# Recognition of a ChrR-like cupin domain by a helical minibinder

The surface covered by the binder is a set of strands and bordering loops, where acidic, small polar and hydrophobic side chains lie close together. It belongs to a ChrR-like cupin domain-containing protein from Piscirickettsiaceae, and the sequence here may be just one domain of that protein. The 90-residue binder meets it with its second and third helices.

Target sequence: MFVIKSEDNEYVESGIDGISQSSLWDNGTNGGTSLVRLKANAYFPSHSHPGWEQAYVLAGTINVGNVTLNKGDYLFAEPGDIHDARALEDTELLVFTEKGIELLENS

Starting binder: MEEEIRYMLREADKAEALAEKYLGKVGLAERVLKAVRVVRKLVEKIRAVDPSTEAGRHQARRLMSVLRLAFAYLMYLLKKMKREIRELNQ

A model of the two together, with the target as the first chain:
């Protein structure tokens, strides 16, 4: 068992414009748990999922592919799913991936 | 960890050189240069943690997770920039 206190929860730039991230746990298979902050209109390019992904919207509103998610909404993406994402307002997610993601050139 | 970081920094140096050569000629060059700076900043943060404590080692792993995403994004932008360069030269 380990704990990350909120004061130890530093967000750093991801390189993707308007998107910052605080990793909470590395699962050893290129996945894990992260908190993700997206500024309004931030765009996460189209990517594939070698494993599953789970996301929970803590605040804000985000389009994931063709689906709009609001605060309190939950997403499960199966291995092989491909989607992009665009924040419609300042948004915060809790994200879990089994095996990370792979960015796609055509996004 | 250190070997992976050295590889990423070498690739970032190559990406920077190519982007500087095409700055003002292809639209993605500035974005590639920004992504290089983010990768380098994350490496600086990782190297600043105290490796003698478990808290420091844990923080380094957390930063490394974000560095892998930042590097993946840099490589994604670099591939797109290389495509733009090829189209420019047609």
């Amino acid at each position: 068992m380990f704990v990350i206190k909120s004061e130890d929860n530093e967000y750093v730039e991801s390189g993707i414009d308007g998107i910052s991230q605080s990793s909470l746990w590395d699962n050893g298979t290129n996945g894990g748990t992260s908190l993700v902050r997206l500024k309004a209109n931030a765009y996460f390019p189209s990517h594939s999922h070698p494993g599953w992904e789970q996301a929970y919207v803590l605040a804000g509103t985000i389009n994931v592919g063709n689906v709009t998610l609001n605060k309190g909404d939950y997403l499960f993406a199966e291995p092989g799913d491909i989607h992009d994402a665009r924040a419609l307002e300042d948004t915060e997610l809790l994200v879990f991936t089994e095996k990370g993601i792979e960015l796609l050139e055509n996004s | 960890m250190e070997e992976e970081i050295r590889y990423m920094l070498r690739e970032a140096d190559k990406a920077e050189a190519l982007a500087e050569k095409y700055l003002g000629k292809v639209g993605l060059a500035e974005r590639v240069l920004k992504a290089v700076r983010v990768v380098r900043k994350l490496v600086e943060k990782i190297r600043a943690v105290d490796p003698s404590t478990e808290a420091g080692r844990h923080q380094a792993r957390r930063l490394m997770s974000v560095l892998r995403l930042a590097f993946a994004y840099l490589m994604y932008l670099l591939k797109k920039m290389k495509r733009e360069i090829r189209e420019l030269n047609q």

Structures and effects alike are computed rather than measured, each effect coming from a comparison of predicted interfaces. All substitutions are in the binder. Each mutant is built on the best design so far, initially the starting binder, and is compared with it.

Mutant 1. For R68→H and L69→S, predicted binding to the target is much lower. Both sit on helix 3. R68 forms a salt bridge with target D26, which the shorter, mostly neutral histidine does not keep. L69 rests against target S14 and F44, whereas serine only grazes Q21. A charge pair and a hydrophobic contact disappear together, so their costs cannot be separated. The starting binder stays.

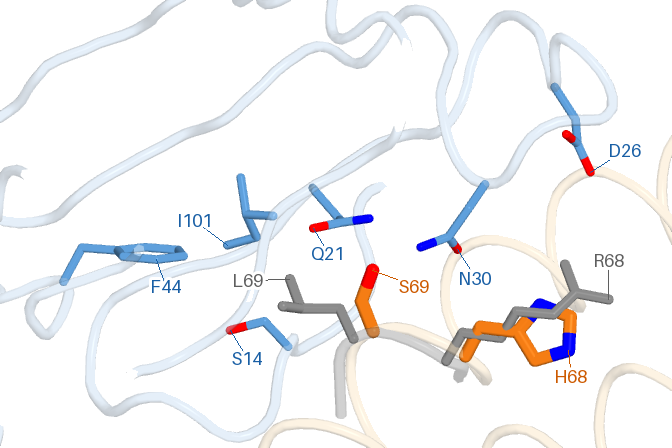
L69→S and R68→H near target S14, Q21, D26 and F44, with old side chains in gray, new ones in orange and target residues in blue. These views use one predicted model apiece and draw its polar contacts as dashes; the text counts only contacts that most of the models share.

Mutant 2. If we introduce L42→F, L69→H, Y73→E and K79→R, what we expect to see is far looser binding. The mutant cannot be placed reliably on the target, so only the old contacts offer clues. L42, on helix 2, touches target V12, and K79 brushes E105. Y73, on helix 3, lies across target G15, I16, P45 and L103. Polar replacements for Y73 and L69 plausibly suit these largely nonpolar surroundings poorly.

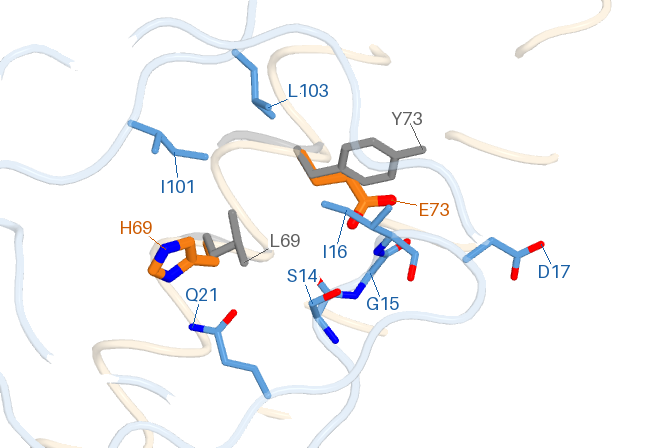
Y73→E and L69→H, laid onto the earlier design's pose, near target S14, G15, I16 and L103.

Mutant 3. Combining K45→S, A72→P, Y76→F and K80→R is predicted to disfavor complex formation. Serine gives up the salt bridge from K45 to target E10 and its contact with V12. F76 keeps target P45 and L103 but trades L104 and E105 for S107, while R80 gains hydrogen bonds to the backbone of E105 and S107. The lost charge pair may outweigh these gains, and proline may strain helix 3. None is kept.

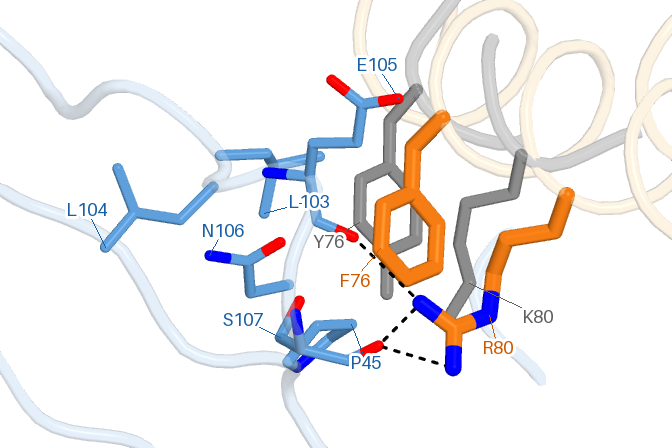
Y76→F and K80→R near target P45, L103, L104, E105 and S107.

Mutant 4. With S65→R and Y76→M, predicted target engagement improves. S65, on helix 3, hardly reaches target S23. Arginine, long and rich in hydrogen-bond donors, bonds to target S23 and S34 and the backbone of G31 and T33, and lies against D26 and G32. M76 retains only target P45, and binder R68 loses its bridge to D26. The new polar network is the likelier source of the gain, though it is not tested alone. Both substitutions are carried forward.

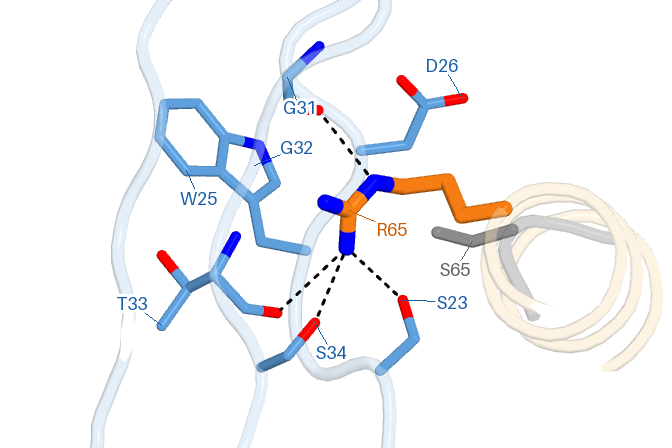
S65→R near target S23, D26, G31, G32, T33 and S34.

Mutant 5. For V38→I, K45→L, R61→Q and L69→I, computed binding is much lower. I38 keeps the contacts with target E13 and G15, and Q61 settles against D26. Leucine at 45, however, cannot pair with target E10, and isoleucine at 69 loses F44, only skimming S14, Q21 and L103. Since isoleucine is as hydrophobic as leucine, shape may also matter at 69. The set is dropped.

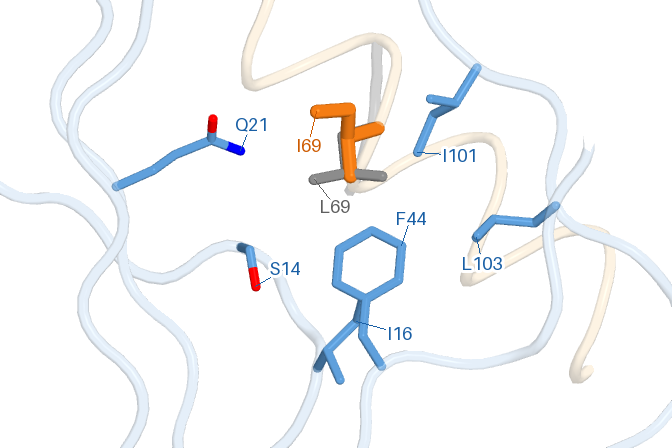
L69→I near target S14, Q21, F44 and L103.

Mutant 6. If we introduce K34→N and A55→R, what we expect to see is tighter binding. N34, on helix 2, gives up the lysine's salt bridge with target D17, and R55, like the alanine before it, has no lasting contact. The gain appears nearby, where binder R37 and K41 now both pair with target E13. Helix 2 may sit better against this acidic loop, but the substituted residues' own contacts do not explain the result. This becomes the best design so far.

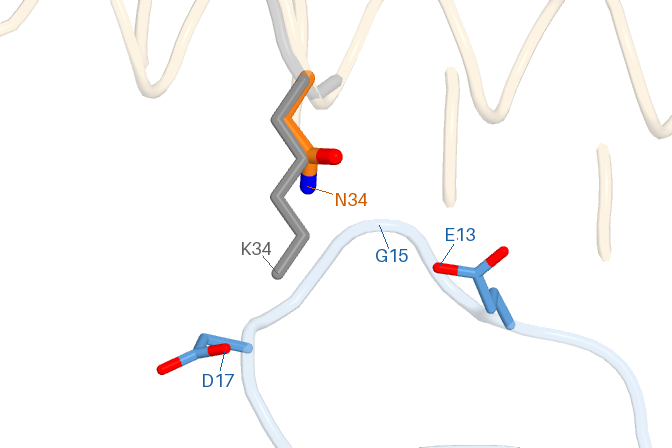
K34→N near target E13, G15 and D17.

Mutant 7. Together, R37→Q and R62→Y are predicted to disfavor complex formation strongly. Neutral Q37 loses the bridge to target E13. Y62, on helix 3, hydrogen-bonds to the target backbone from Q21 to S23 but leaves I4 and L24, which the arginine touches. Binder K41 and K45 also lose their bridges to E13 and E10. A new bridge from binder R61 to target D26 apparently cannot compensate, and neither substitution is kept.

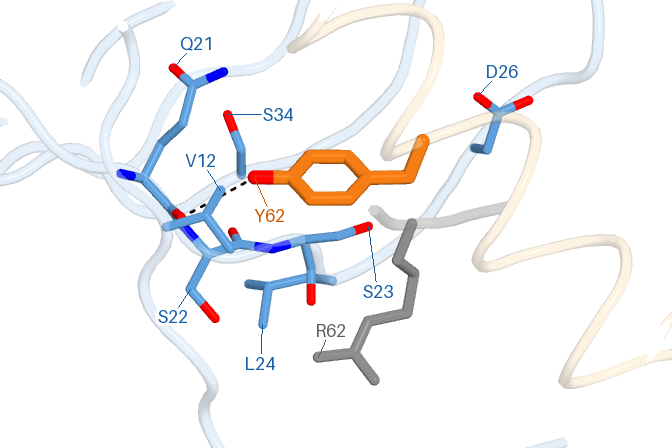
R62→Y near target Q21, S22, S23 and L24.

Mutant 8. With R65→S and A72→M, predicted target engagement is comparable to that of the best design so far. Restoring serine removes the hydrogen-bond network around target S23 and S34. Meanwhile M72, on helix 3, extends the alanine's contact with target L103 to I101 and E102, and binder R68 regains D26. These gains may offset the loss, so R65 seems useful but replaceable. R65 and A72 remain.

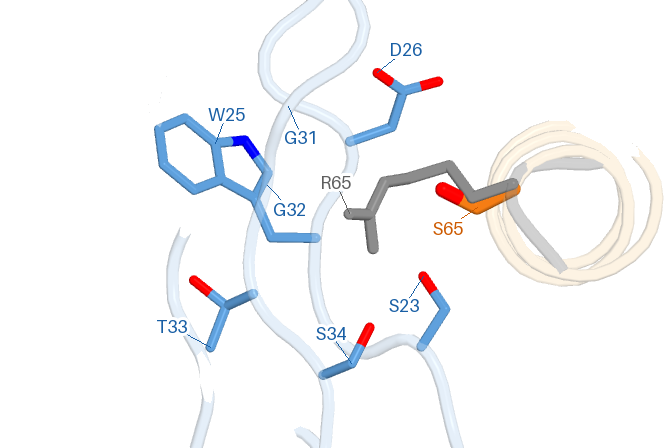
R65→S near target S23, G31, T33 and S34.

Mutant 9. For K45→Q and Y73→D, predicted binding is far lower, and no dependable arrangement of the complex emerges. Glutamine lacks the charge that pairs K45 with target E10. Aspartate offers a short, charged side chain where the tyrosine ring covers target I16, P45 and L103. Either change could be responsible, and both are discarded.

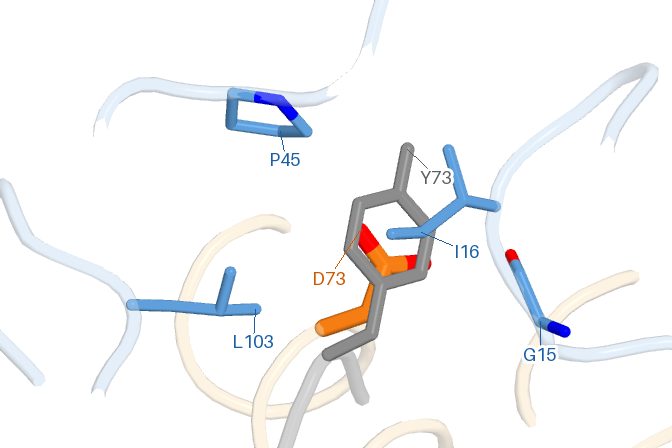
Y73→D near target G15, I16, P45 and L103.

Mutant 10. If we introduce V38→R, R62→Y, A70→H and M76→I, what we expect to see is much looser binding. The binder's position is again uncertain. V38 lies against target E13 and G15, and A70 just reaches S14, so larger residues may crowd that loop. The contacts of R62 around target S23 and of M76 with P45 are also at stake. The best design so far stands.

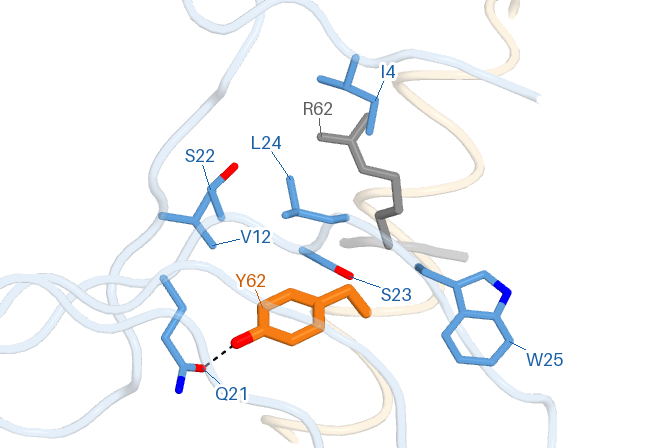
R62→Y near target I4, S22, S23 and L24.

Mutant 11. The set R31→Q, R37→M, Q59→N and Y73→P is predicted to disfavor complex formation strongly. There is no trustworthy bound structure to inspect. R31 and Q59 have little or no target contact, so suspicion falls on the other two. Methionine cannot form the bridge from R37 to target E13, and proline removes the ring over I16 and L103 while probably distorting helix 3. All are dropped.

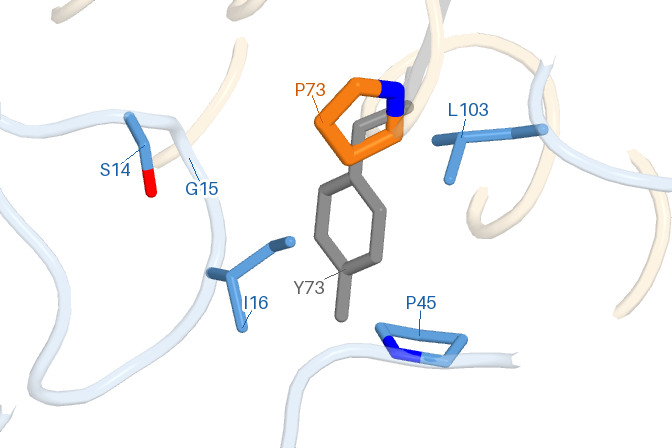
Y73→P near target G15, I16, P45 and L103.

Mutant 12. With Q59→M and R83→I, predicted target engagement is about the same. Q59 only brushes target E10, and methionine makes no lasting contact. Isoleucine loses the bridge from R83, late in helix 3, to target E105, while binder R61 gains one to D26. The lost bridge may be cheap because it is peripheral and binder K79 also pairs with E105. Neither substitution is adopted.

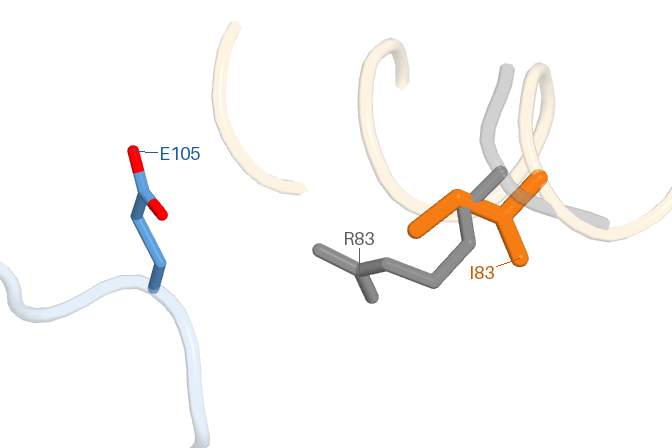
R83→I near target E105.

Mutant 13. For Y73→Q, K79→M, K80→E and R83→A, computed binding is much lower. Q73 still touches target G15 and I16 but no longer covers P45 and L103. The bridges from K79 and R83 to target E105 both vanish, and E80 brings negative charge to the same region. Lost hydrophobic cover and poorer charge matching probably both contribute. The mutant is set aside.

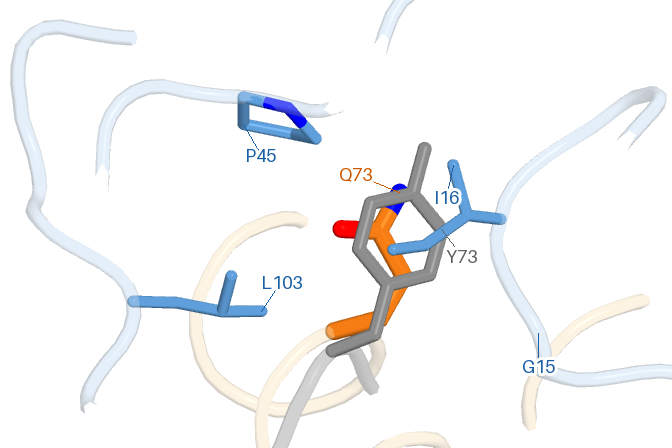
Y73→Q near target G15, I16, P45 and L103.

Mutant 14. If we introduce K45→I, R62→N, R65→G and R68→G, what we expect to see is far looser binding. I45 loses target E10 and V12. N62 touches only target S23, without the arginine's hydrogen bonds, and neither glycine holds a contact, so the network from position 65 is gone. The binder sheds positive charge and reach against an acidic, polar surface, and glycine may also weaken helix 3. Nothing is carried forward.

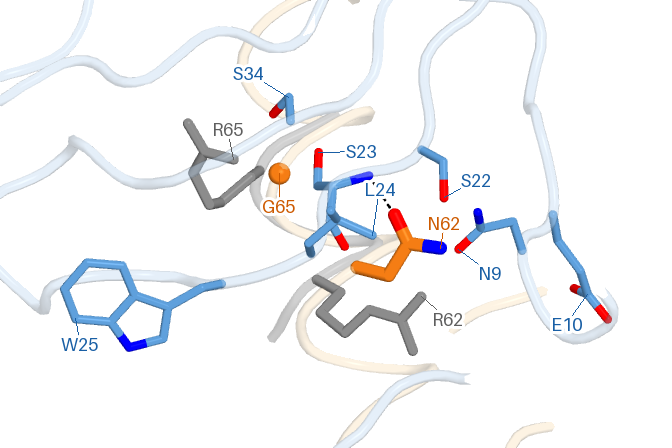
R62→N and R65→G near target S23, L24, W25 and S34.

Mutant 15. The pair H58→Y and R83→L is predicted to leave complex formation essentially unaffected. Y58, on helix 3, keeps the histidine's contact with target F2 and adds a hydrogen bond to the backbone of L24. L83 loses the bridge to target E105, and binder R61 again picks up D26. As in mutant 12, the charge at 83 appears dispensable. The best design so far is unchanged.

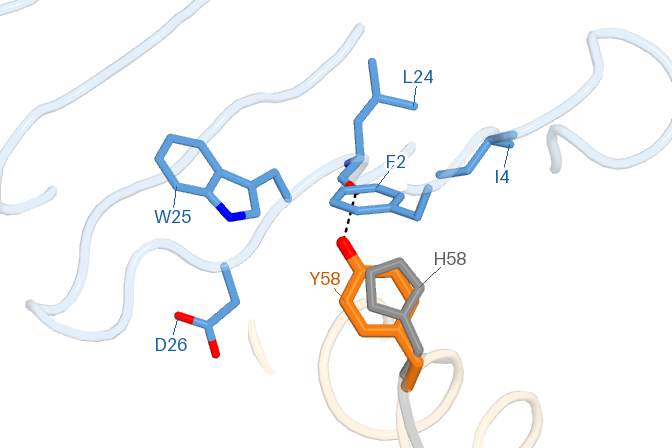
H58→Y near target F2, L24 and D26.

Mutant 16. With E3→R, V66→S, L69→F and L88→Y, predicted target engagement improves. Positions 3 and 88 make no lasting target contact before or after. Where L69 touches only target F44, the broader phenylalanine lies against S14, I16, Q21 and F44. S66 loosens the valine's contact with target V12, perhaps making room for the ring. Binder R55 now pairs with target D8, and R62 hydrogen-bonds to N9 and S22. F69 is a plausible main contributor, though it is not isolated. All four are carried forward.

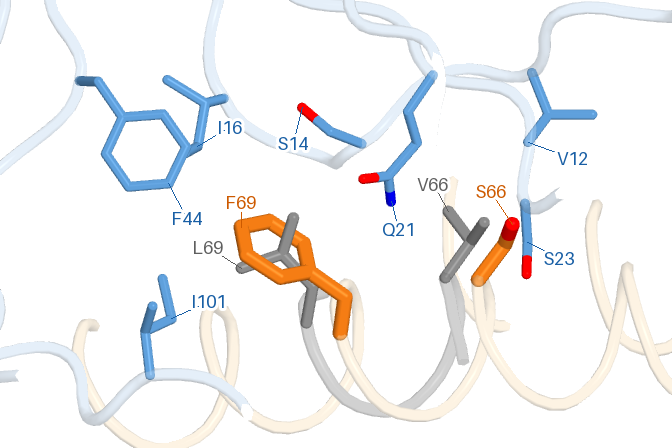
L69→F and V66→S near target V12, S14, I16, Q21 and F44.

Mutant 17. For L63→A and A70→D, predicted binding is much lower. L63 has only a glancing contact with target V12 to lose. D70 presses against target S14 and hydrogen-bonds to the backbone of G15, yet binder K41 loses E13, and R62 loses its bonds to N9 and S22. A carboxylate beside this acidic loop may be costly to bury and may shift the binder. Both substitutions are dropped.

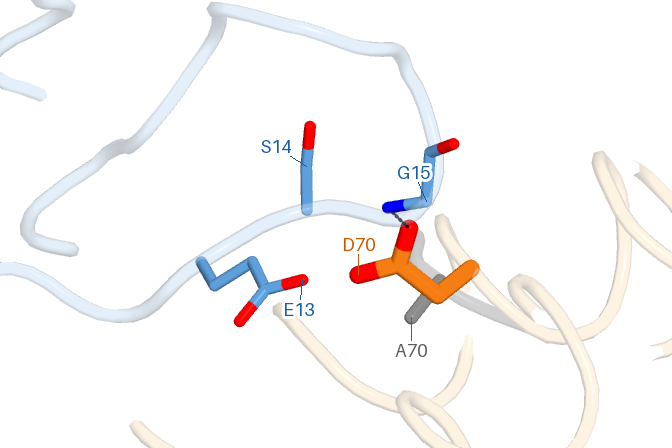
A70→D near target E13, S14 and G15.

Mutant 18. If we introduce K41→E, L63→I, R65→L and S66→F, what we expect to see is much looser binding. E41 replaces a salt bridge to target E13 with a like charge. L65 touches target D26 and N30 but cannot supply the arginine's hydrogen bonds, and I63 makes no lasting contact. F66 gains contact with target V12 and Q21 through S23, but binder K45, R55 and H58 lose E10, D8 and F2, respectively. Repulsion and crowding could both contribute, and none of the four is kept.

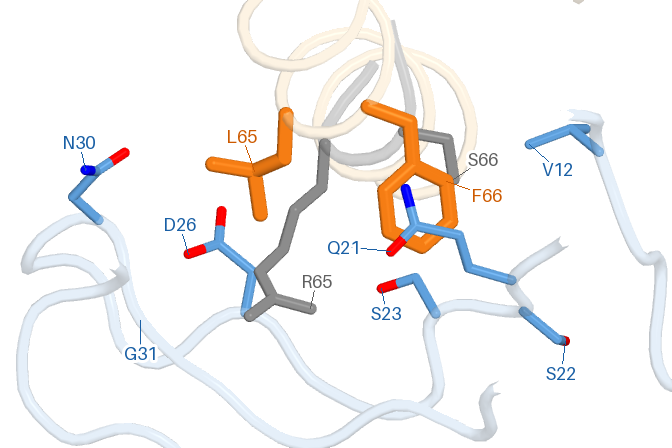
R65→L and S66→F near target V12, Q21, S23, D26 and N30.

The best design overall is mutant 16, which carries E3→R, K34→N, A55→R, S65→R, V66→S, L69→F, Y76→M and L88→Y. Its interface is modelled with confidence, and its predicted binding is far better than that of the starting binder.

Final binder: MEREIRYMLREADKAEALAEKYLGKVGLAERVLNAVRVVRKLVEKIRAVDPSTERGRHQARRLMRSLRFAFAYLMMLLKKMKREIREYNQ

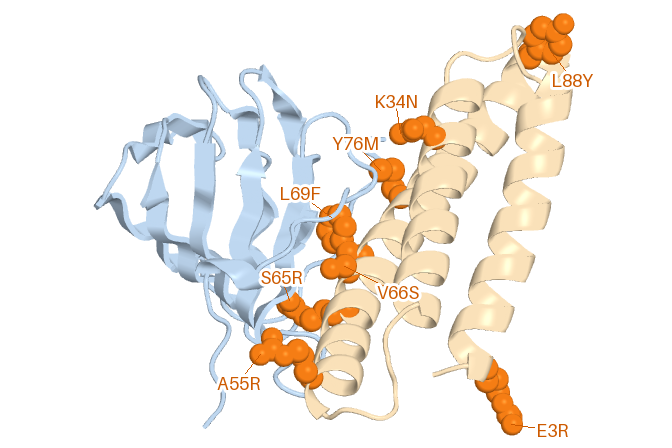
The whole final complex, with the target in pale blue, the binder in pale orange and side chains that differ from the start as orange spheres.

Against this target, the predictions favor an aromatic center flanked by long, basic side chains. Because every mutant combines substitutions, the preference at any one position is an inference. At the center, binder F69 covers target S14, I16, Q21 and F44, and Y73 covers G15, I16 and L103. Every mutant that replaces Y73, or puts serine, histidine or isoleucine at 69, fares far worse.

On helix 2, the predictions favor positive charge at 37 and 41 for target E13 and at 45 for E10, with V38 and L42 resting against the same loop. On helix 3, they favor arginine at 62 to hydrogen-bond around target S22 and S23. Arginine at 65 suits target S23, S34 and the nearby backbone, although gains elsewhere may make up for its loss. Position 58 accepts histidine or tyrosine, and 83 tolerates hydrophobic residues.

The predictions argue against acidic residues at binder positions 41, 70 and 73, proline or glycine within helix 3, and the removal of several basic side chains at once. They also caution against new local contacts that come at the expense of the salt bridges to target E10 and E13.